The target is a bacterial AtuA-like ferredoxin-fold domain-containing protein.

Target sequence: MEKIYLREIAHGRSGDKGNISNICVYARDERDYEFIKEFLTVEKVKQHFKDMVKGDITRYEVESLKGFNFVLKDALGGGATTSLRLDSLGKSMGSAMMRIEIDKEDYMNYRKGIKNEK

Starting minibinder sequence: SREERRERLIQIIIVMISYKDLKMELIKEEAEENGIELTEEDLEEAREALGERLLEVLEEVIEKEAEEEN

Co-folded model of the target and the binder:
Amino acid sequence: MEKIYLREIAHGRSGDKGNISNICVYARDERDYEFIKEFLTVEKVKQHFKDMVKGDITRYEVESLKGFNFVLKDALGGGATTSLRLDSLGKSMGSAMMRIEIDKEDYMNYRKGIKNEK
Amino acid sequence: SREERRERLIQIIIVMISYKDLKMELIKEEAEENGIELTEEDLEEAREALGERLLEVLEEVIEKEAEEEN
């Protein structure tokens, strides 16, 4: 089954304050917002990061900007070990999130569905 | 709760700030890819337009919060 990466349809930017990390995600095409909203659940994100995030994950939605903020508590562990793991994942939580894989057929079927609305 | 609503607003504001930074980066990247040189005045105009849009989004969020109180 062919896959695409989340970064192909989204932008991700991350920041952190203490042991809390936030990852903002924006649809590259506004028409993909609903697909990302249904696909990129807290559970999907939690499974992707596994033991790098020890606390709760909360998703906030801003439809007007076609974007989200994922707040990850006890991310990075507050220690050097967690920071070293993040460096291995491409230097940021945002970059790591953008590697989440999407079933290409699911995405293409979504795009077919919204074209029929025209 | 009041604390949850405050936290949600704070996190939405973070989305707005990050959005502005992202869009400014993308504007610069697209200009470079197309051989277009943006002046400091061009960048400031874009920054102001983004700021205005973000204020509108903030007003929408506050209005939706007031509706949920009712």

All structures and binding effects here are computed predictions, which only experiments could confirm.

The first variant alters the binder by L to Q at position 22, and its predicted grip on the target is greatly loosened. In the starting design, L22 sits on the binder's first helix and rests against the target's H11, R13 and Y26. With glutamine there, the binder cannot be placed reliably on the target. A polar amide is probably a poor substitute for leucine against two rings and the hydrocarbon stem of an arginine. The starting design remains the running best.

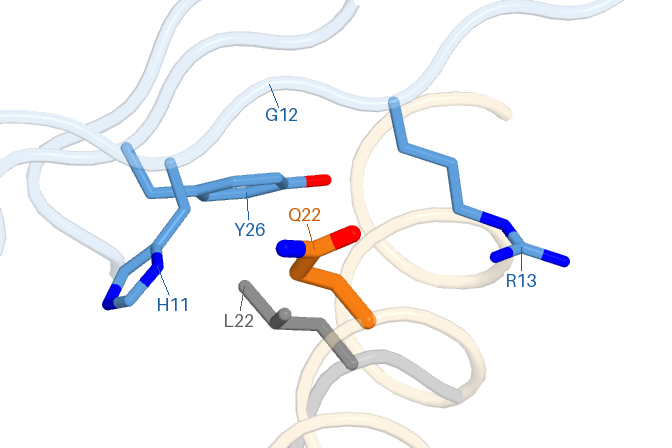
L to Q at position 22, with the old side chain in gray, the new one in orange, and target residues including H11, R13 and Y26 in blue. Dashes in these pictures mark polar contacts in a single prediction; only those that persist from model to model count as bonds in the text.

S to F at position 18 leaves the binder's predicted hold tighter than that of the running best. The serine, also on the first helix, hydrogen bonds to the target's R13 and Y26 and touches C24. Phenylalanine gives up those bonds and lies against the target's R13, S14 and C24. The target's N22 also gains a hydrogen bond from binder Q11 and a contact with binder I14. Covering this stretch of strand with a broad ring appears to be worth more than the serine's polar bonds. F18 is carried forward.

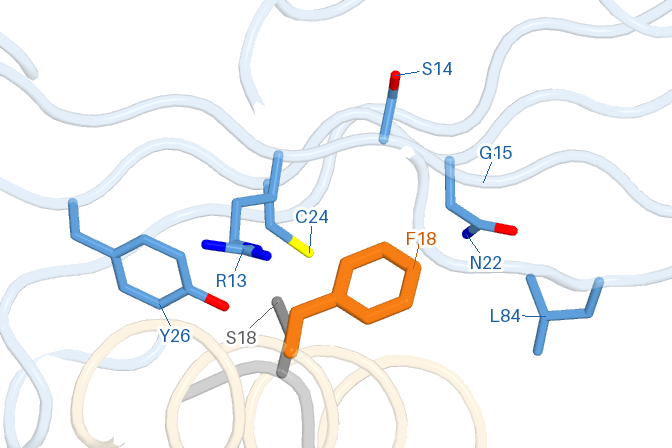
S to F at position 18, among target residues including R13, S14, N22, C24 and Y26.

If V to Y at position 15 and Y to M at position 19 go ahead together, the running best is predicted to be by far the better binder. Binder V15 nestles among the target's C24, Y26, V62 and N69, while binder Y19 meets the target's Y26 and L65. Both form backbone hydrogen bonds to that Y26. The variant has no dependable bound arrangement. Tyrosine may be too large for the space at position 15, but the edits cannot be judged separately, and neither is kept.

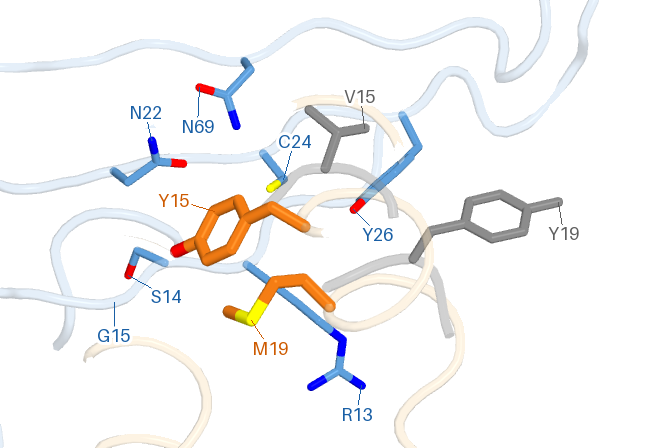
V to Y at position 15 and Y to M at position 19, with target residues including C24, Y26 and N69.

The predicted affinity conferred by F to L at position 18 with Y to Q at position 19 trails far behind that of the running best. The pair removes one ring from the target's R13, S14 and C24 and another from its Y26 and L65, and no convincing complex emerges. Losing so much nonpolar surface from neighbouring positions is a plausible cause, although each edit's share is unknown. Both aromatic residues stay.

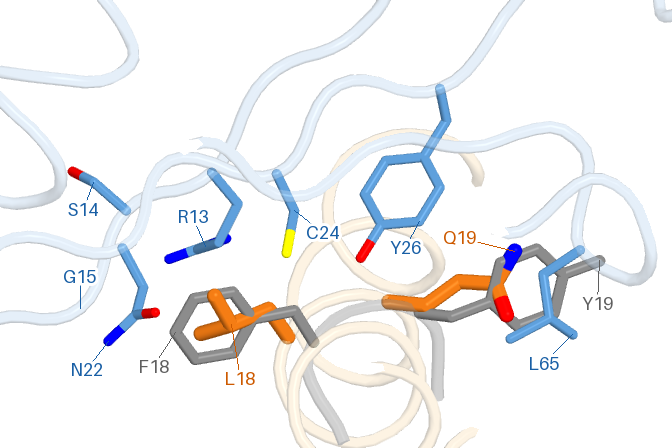
F to L at position 18 and Y to Q at position 19, near the target's R13, S14, C24, Y26 and L65.

The binder is altered by F to A at position 18, which greatly weakens its modelled grip. Of the ring's partners on the target, alanine reaches only C24, losing R13 and S14. The links from binder Q11 and I14 to the target's N22 disappear as well. Since this edit comes alone, it gives good reason to think that a methyl group is too small for the site, and it is dropped.

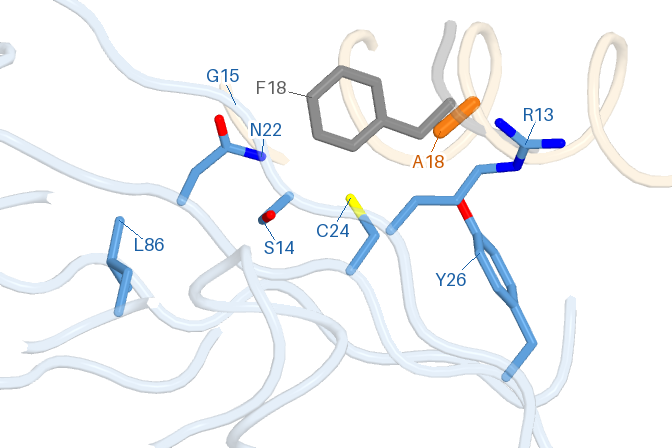
F to A at position 18, with target residues including R13, S14, N22 and C24.

F to D at position 18 leaves the computed hold looser than that of the running best. Aspartate forms a salt bridge with the target's R13, hydrogen bonds to its Y26 and still touches C24. However, the contact with the target's S14 goes, as do the links from binder Q11 and I14 to its N22. The polar bonds may explain why aspartate costs less than alanine, but even a complementary charge does not seem to replace the ring. F18 is retained.

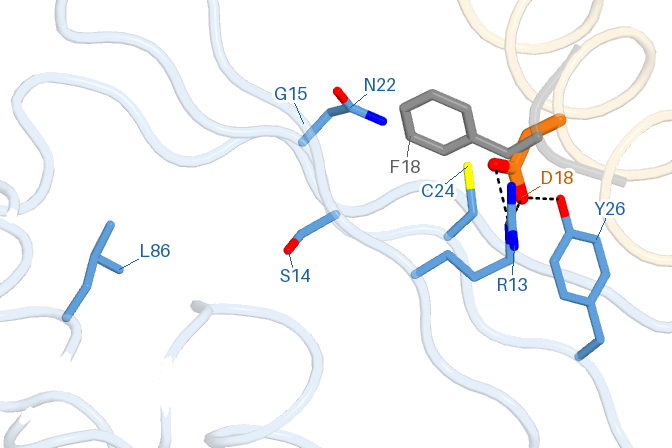
F to D at position 18, beside the target's R13, S14, C24 and Y26.

If F to T at position 18 and V to Q at position 57 are made, the running best is expected to remain the better binder. Threonine touches the target's R13, C24 and Y26 but misses S14. On the binder's second helix, glutamine only grazes the target's S64 and L65, where valine sits snugly. Binder M16 gains a contact with L65, but the links to the target's N22 are lost, along with binder Q11's backbone hydrogen bond to the target's N69. Poorer packing at either edited site could be responsible, and the variant is set aside.

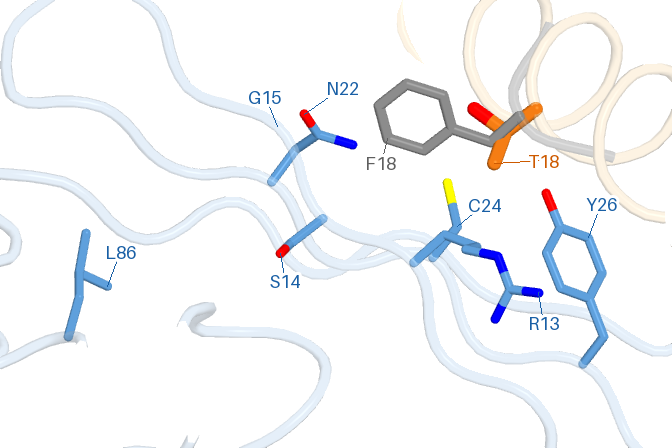
F to T at position 18, facing target residues including R13, S14, C24 and Y26.

The predicted affinity conferred by Q to A at position 11 with V to A at position 15 exceeds that of the running best. Binder position 11 loses its side-chain hydrogen bonds to the target's N22 and N69 and its contact with V71, keeping a contact with Y60 and a backbone bond to N69. Binder position 15 gives up its packing against the target's C24, Y26, V62 and N69, keeping only the backbone bond to Y26. These losses do not explain the gain. Small, helix-favoring alanines may let the first helix settle more easily against the target's strands, though neither edit can be credited alone. Both join F18 in the running best.

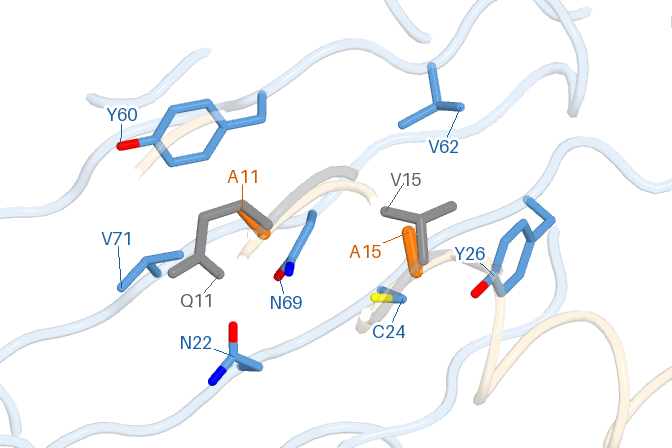
Q to A at position 11 and V to A at position 15, opposite target residues including Y26, Y60, V62 and N69.

The binder is altered by A to L at position 11 and L to I at position 22, and its predicted grip is much loosened. Binder A11 lies close to the target's Y60 and N69, and binder L22 leans on the target's H11 and Y26. After the edits, the binder's placement is too uncertain to read contacts from. Leucine might crowd position 11, or isoleucine, which branches nearer the backbone, might fit poorly at position 22. Neither edit is kept.

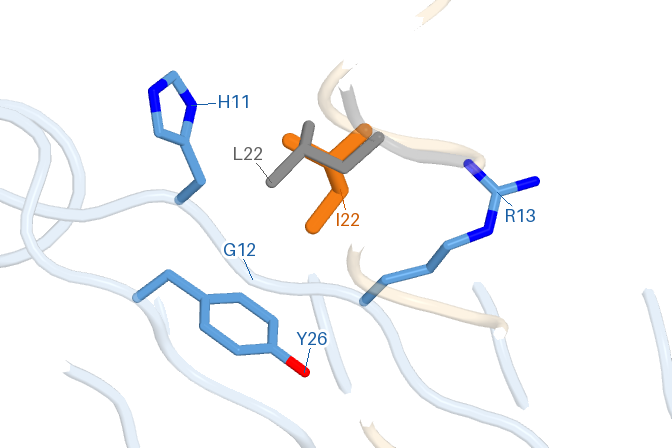
L to I at position 22, next to the target's H11, R13 and Y26.

M to I at position 16 leaves the predicted hold about as it is in the running best. Both side chains merely brush the target's L65, which suggests that this first-helix position lies at the margin of the interface. A salt bridge appears between binder E7 and the target's K73 without any clear benefit. The running best keeps M16.

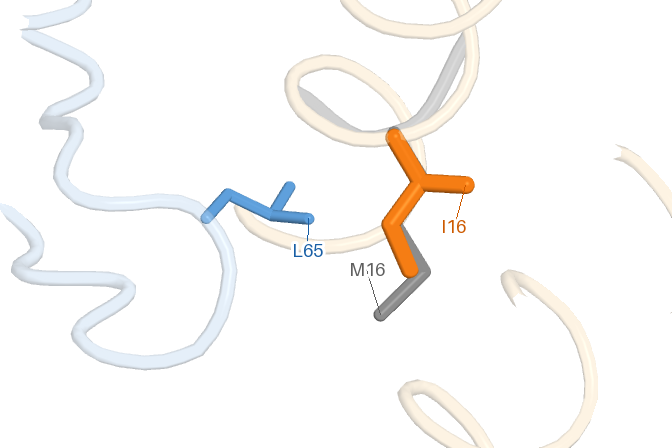
M to I at position 16, with the target's L65.

If Y to M at position 19 and L to Y at position 54 go ahead, the running best is predicted to bind far better than the variant. Methionine preserves the tyrosine's contacts with the target's Y26 and L65, including the backbone hydrogen bond to Y26. On the second helix, the new tyrosine meets the target's L65, as the leucine does. The contacts therefore leave the large drop unexplained, and it cannot be assigned to one edit. Both are discarded.

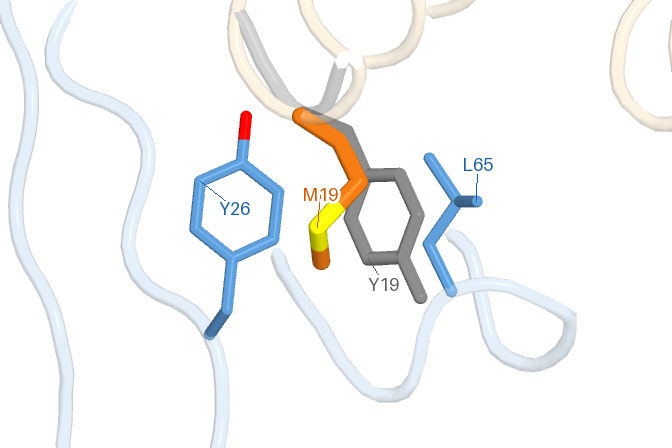
Y to M at position 19, against the target's Y26 and L65.

The computed affinity conferred by E to V at position 7 with E to W at position 60 falls far short of that of the running best. Both glutamates are peripheral: binder E7 skims the target's Y60 and K73, and binder E60 skims its S64. Even so, the variant finds no well-defined position on the target. Swapping charged residues for hydrophobic ones at the rim may disturb the helices or their docking, but such light contacts cannot settle the cause. The glutamates stay.

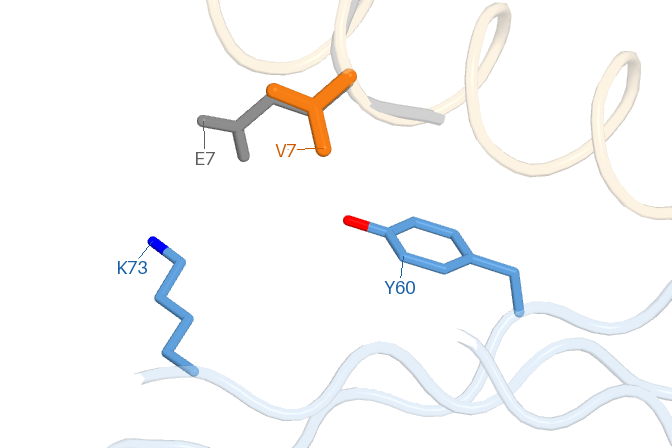
E to V at position 7, near the target's Y60 and K73.

The binder is altered by Y to L at position 19 and V to M at position 57, and its modelled grip stays much the same. Leucine keeps the backbone bond to the target's Y26 and the packing against Y26 and L65, while binder position 57 shifts from the target's S64 to L65. Binder E7, A11 and M16 gain contacts with the target's K73, N69 and L65, respectively. A ring thus seems dispensable at position 19, at least alongside M57. With no clear gain, the running best is unchanged.

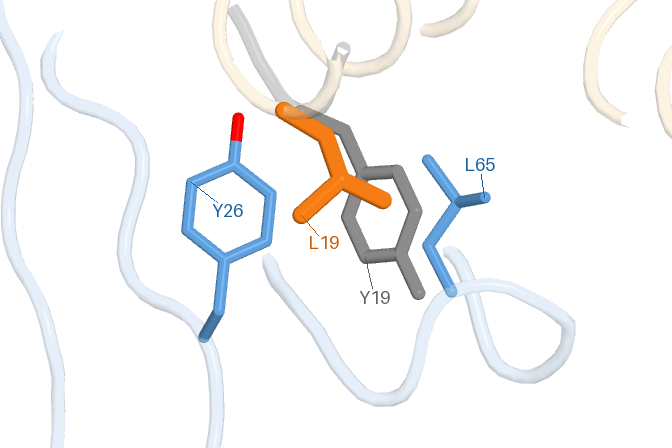
Y to L at position 19, with the target's Y26 and L65.

K to L at position 20 with R to W at position 53 leaves the predicted hold tighter than that of the running best. Neither original residue has a lasting contact with the target, nor does the new leucine. The tryptophan, on the second helix, reaches the target's L65, and binder E7 forms its salt bridge with the target's K73. Covering a leucine with a large nonpolar ring is a likely source of the gain, although L20 could contribute within the binder and the edits are not tested apart. Both are carried forward.

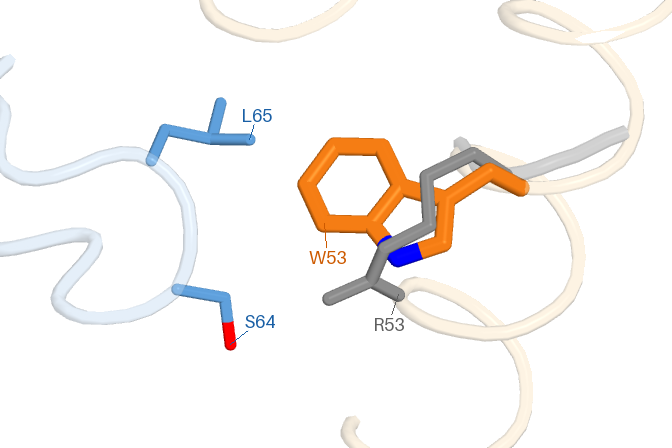
R to W at position 53, beside the target's S64 and L65.

If E to R at position 7 and L to V at position 54 are made, the running best is expected to be the stronger binder. Arginine loses the salt bridge to the target's K73 and only grazes Y60. The shorter valine loses leucine's faint contact with the target's L65, and binder V57 comes away from the target's S64. A positive charge near K73, weaker support from the second helix, or both could account for the decline. The pair is not adopted.

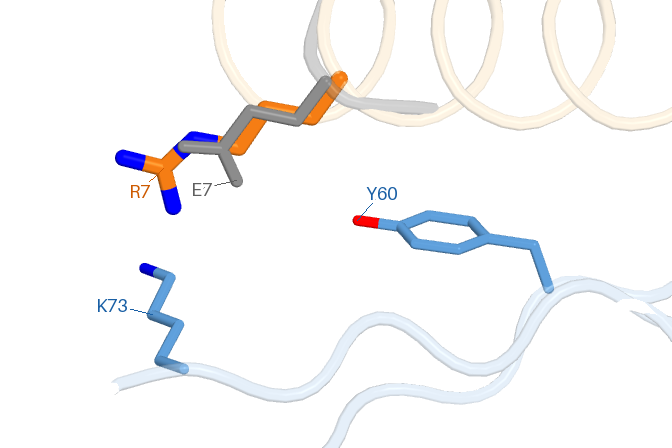
E to R at position 7, with the target's Y60 and K73.

The predicted affinity conferred by R to K at position 8 roughly equals that of the running best. Either side chain lies against the target's Y60 from the first helix. Both offer a long hydrocarbon stem and a positive tip, so the tyrosine ring probably finds a similar partner in each. R8 stays in place.

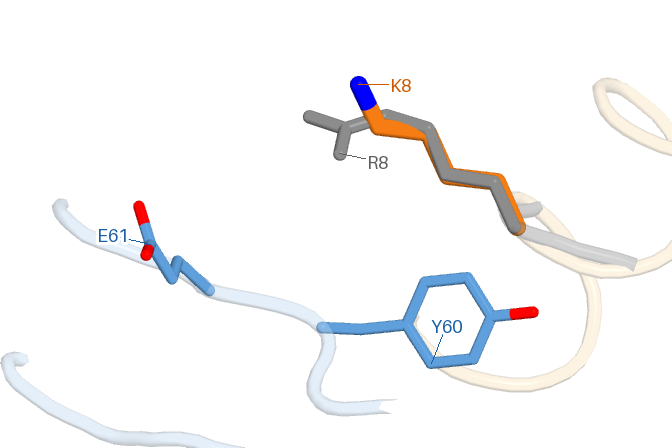
R to K at position 8, alongside the target's Y60 and E61.

The binder is altered by E to R at position 33 and T to S at position 39, and its predicted grip is essentially unchanged. Position 33 lies on the first helix and position 39 in a loop, and neither engages the target consistently before or after the edits. That presumably explains why even a charge reversal makes so little difference. Neither edit is carried forward.

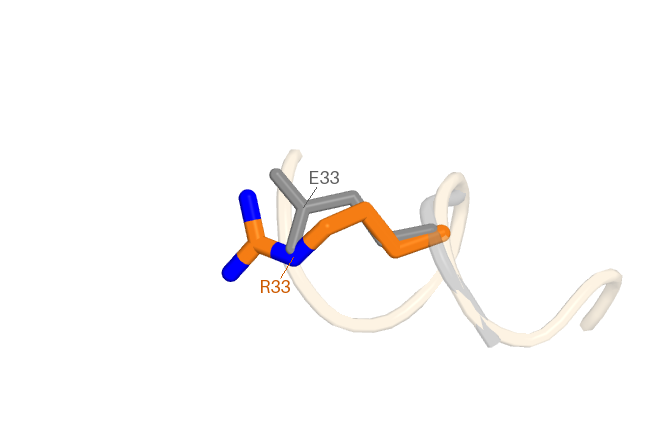
E to R at position 33, with no target residue close enough to be drawn.

The best design overall is the variant that introduces K to L at position 20 and R to W at position 53. It also carries S to F at position 18, Q to A at position 11 and V to A at position 15. It is predicted to bind far better than the starting design, and its interface is modelled with confidence.

Final sequence: SREERRERLIAIIIAMIFYLDLKMELIKEEAEENGIELTEEDLEEAREALGEWLLEVLEEVIEKEAEEEN

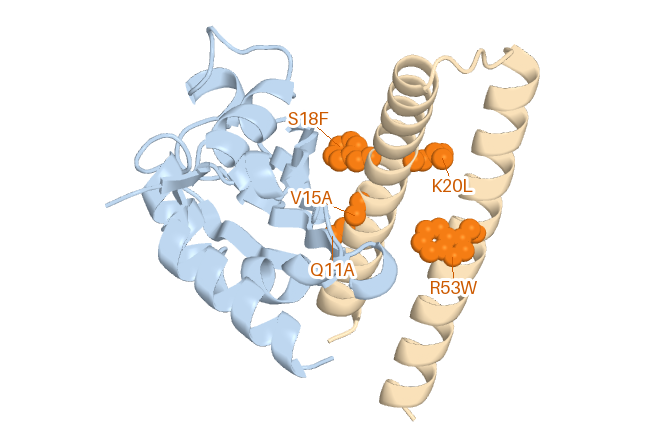
The whole final complex, with the target in pale blue, the binder in pale orange and the side chains that differ from the start as orange spheres.

Against this target, the predictions favor a first helix that presents small side chains followed by larger, mostly nonpolar ones. Alanines at binder positions 11 and 15 are favored as a pair, with backbone hydrogen bonds to the target's N69 and Y26. Position 18 does best with phenylalanine across the target's R13, S14 and C24, and position 22 with leucine against its H11 and Y26. Position 19 spans the target's Y26 and L65 with tyrosine, or about equally well with leucine when binder M57 accompanies it.

Around this core, binder I12, I14 and L26 provide nonpolar contacts with the target's V62, N22 and H11, respectively, and glutamates at positions 7 and 25 pair with its K73 and R13. Of these, only position 7 is varied. Arginine or lysine serves at position 8. On the second helix, the predictions favor tryptophan at position 53 against the target's L65, introduced together with binder L20, while V57 rests on the target's S64.

The clearest things to avoid are glutamine at position 22 and a small or polar residue at position 18, even one that adds hydrogen bonds or a salt bridge. Larger hydrophobic residues at 11 or 15, methionine or glutamine at 19, isoleucine at 22, and replacements for binder E7, L54 or E60 also appear in variants with weaker predicted binding, but only in paired edits, so their individual costs remain uncertain.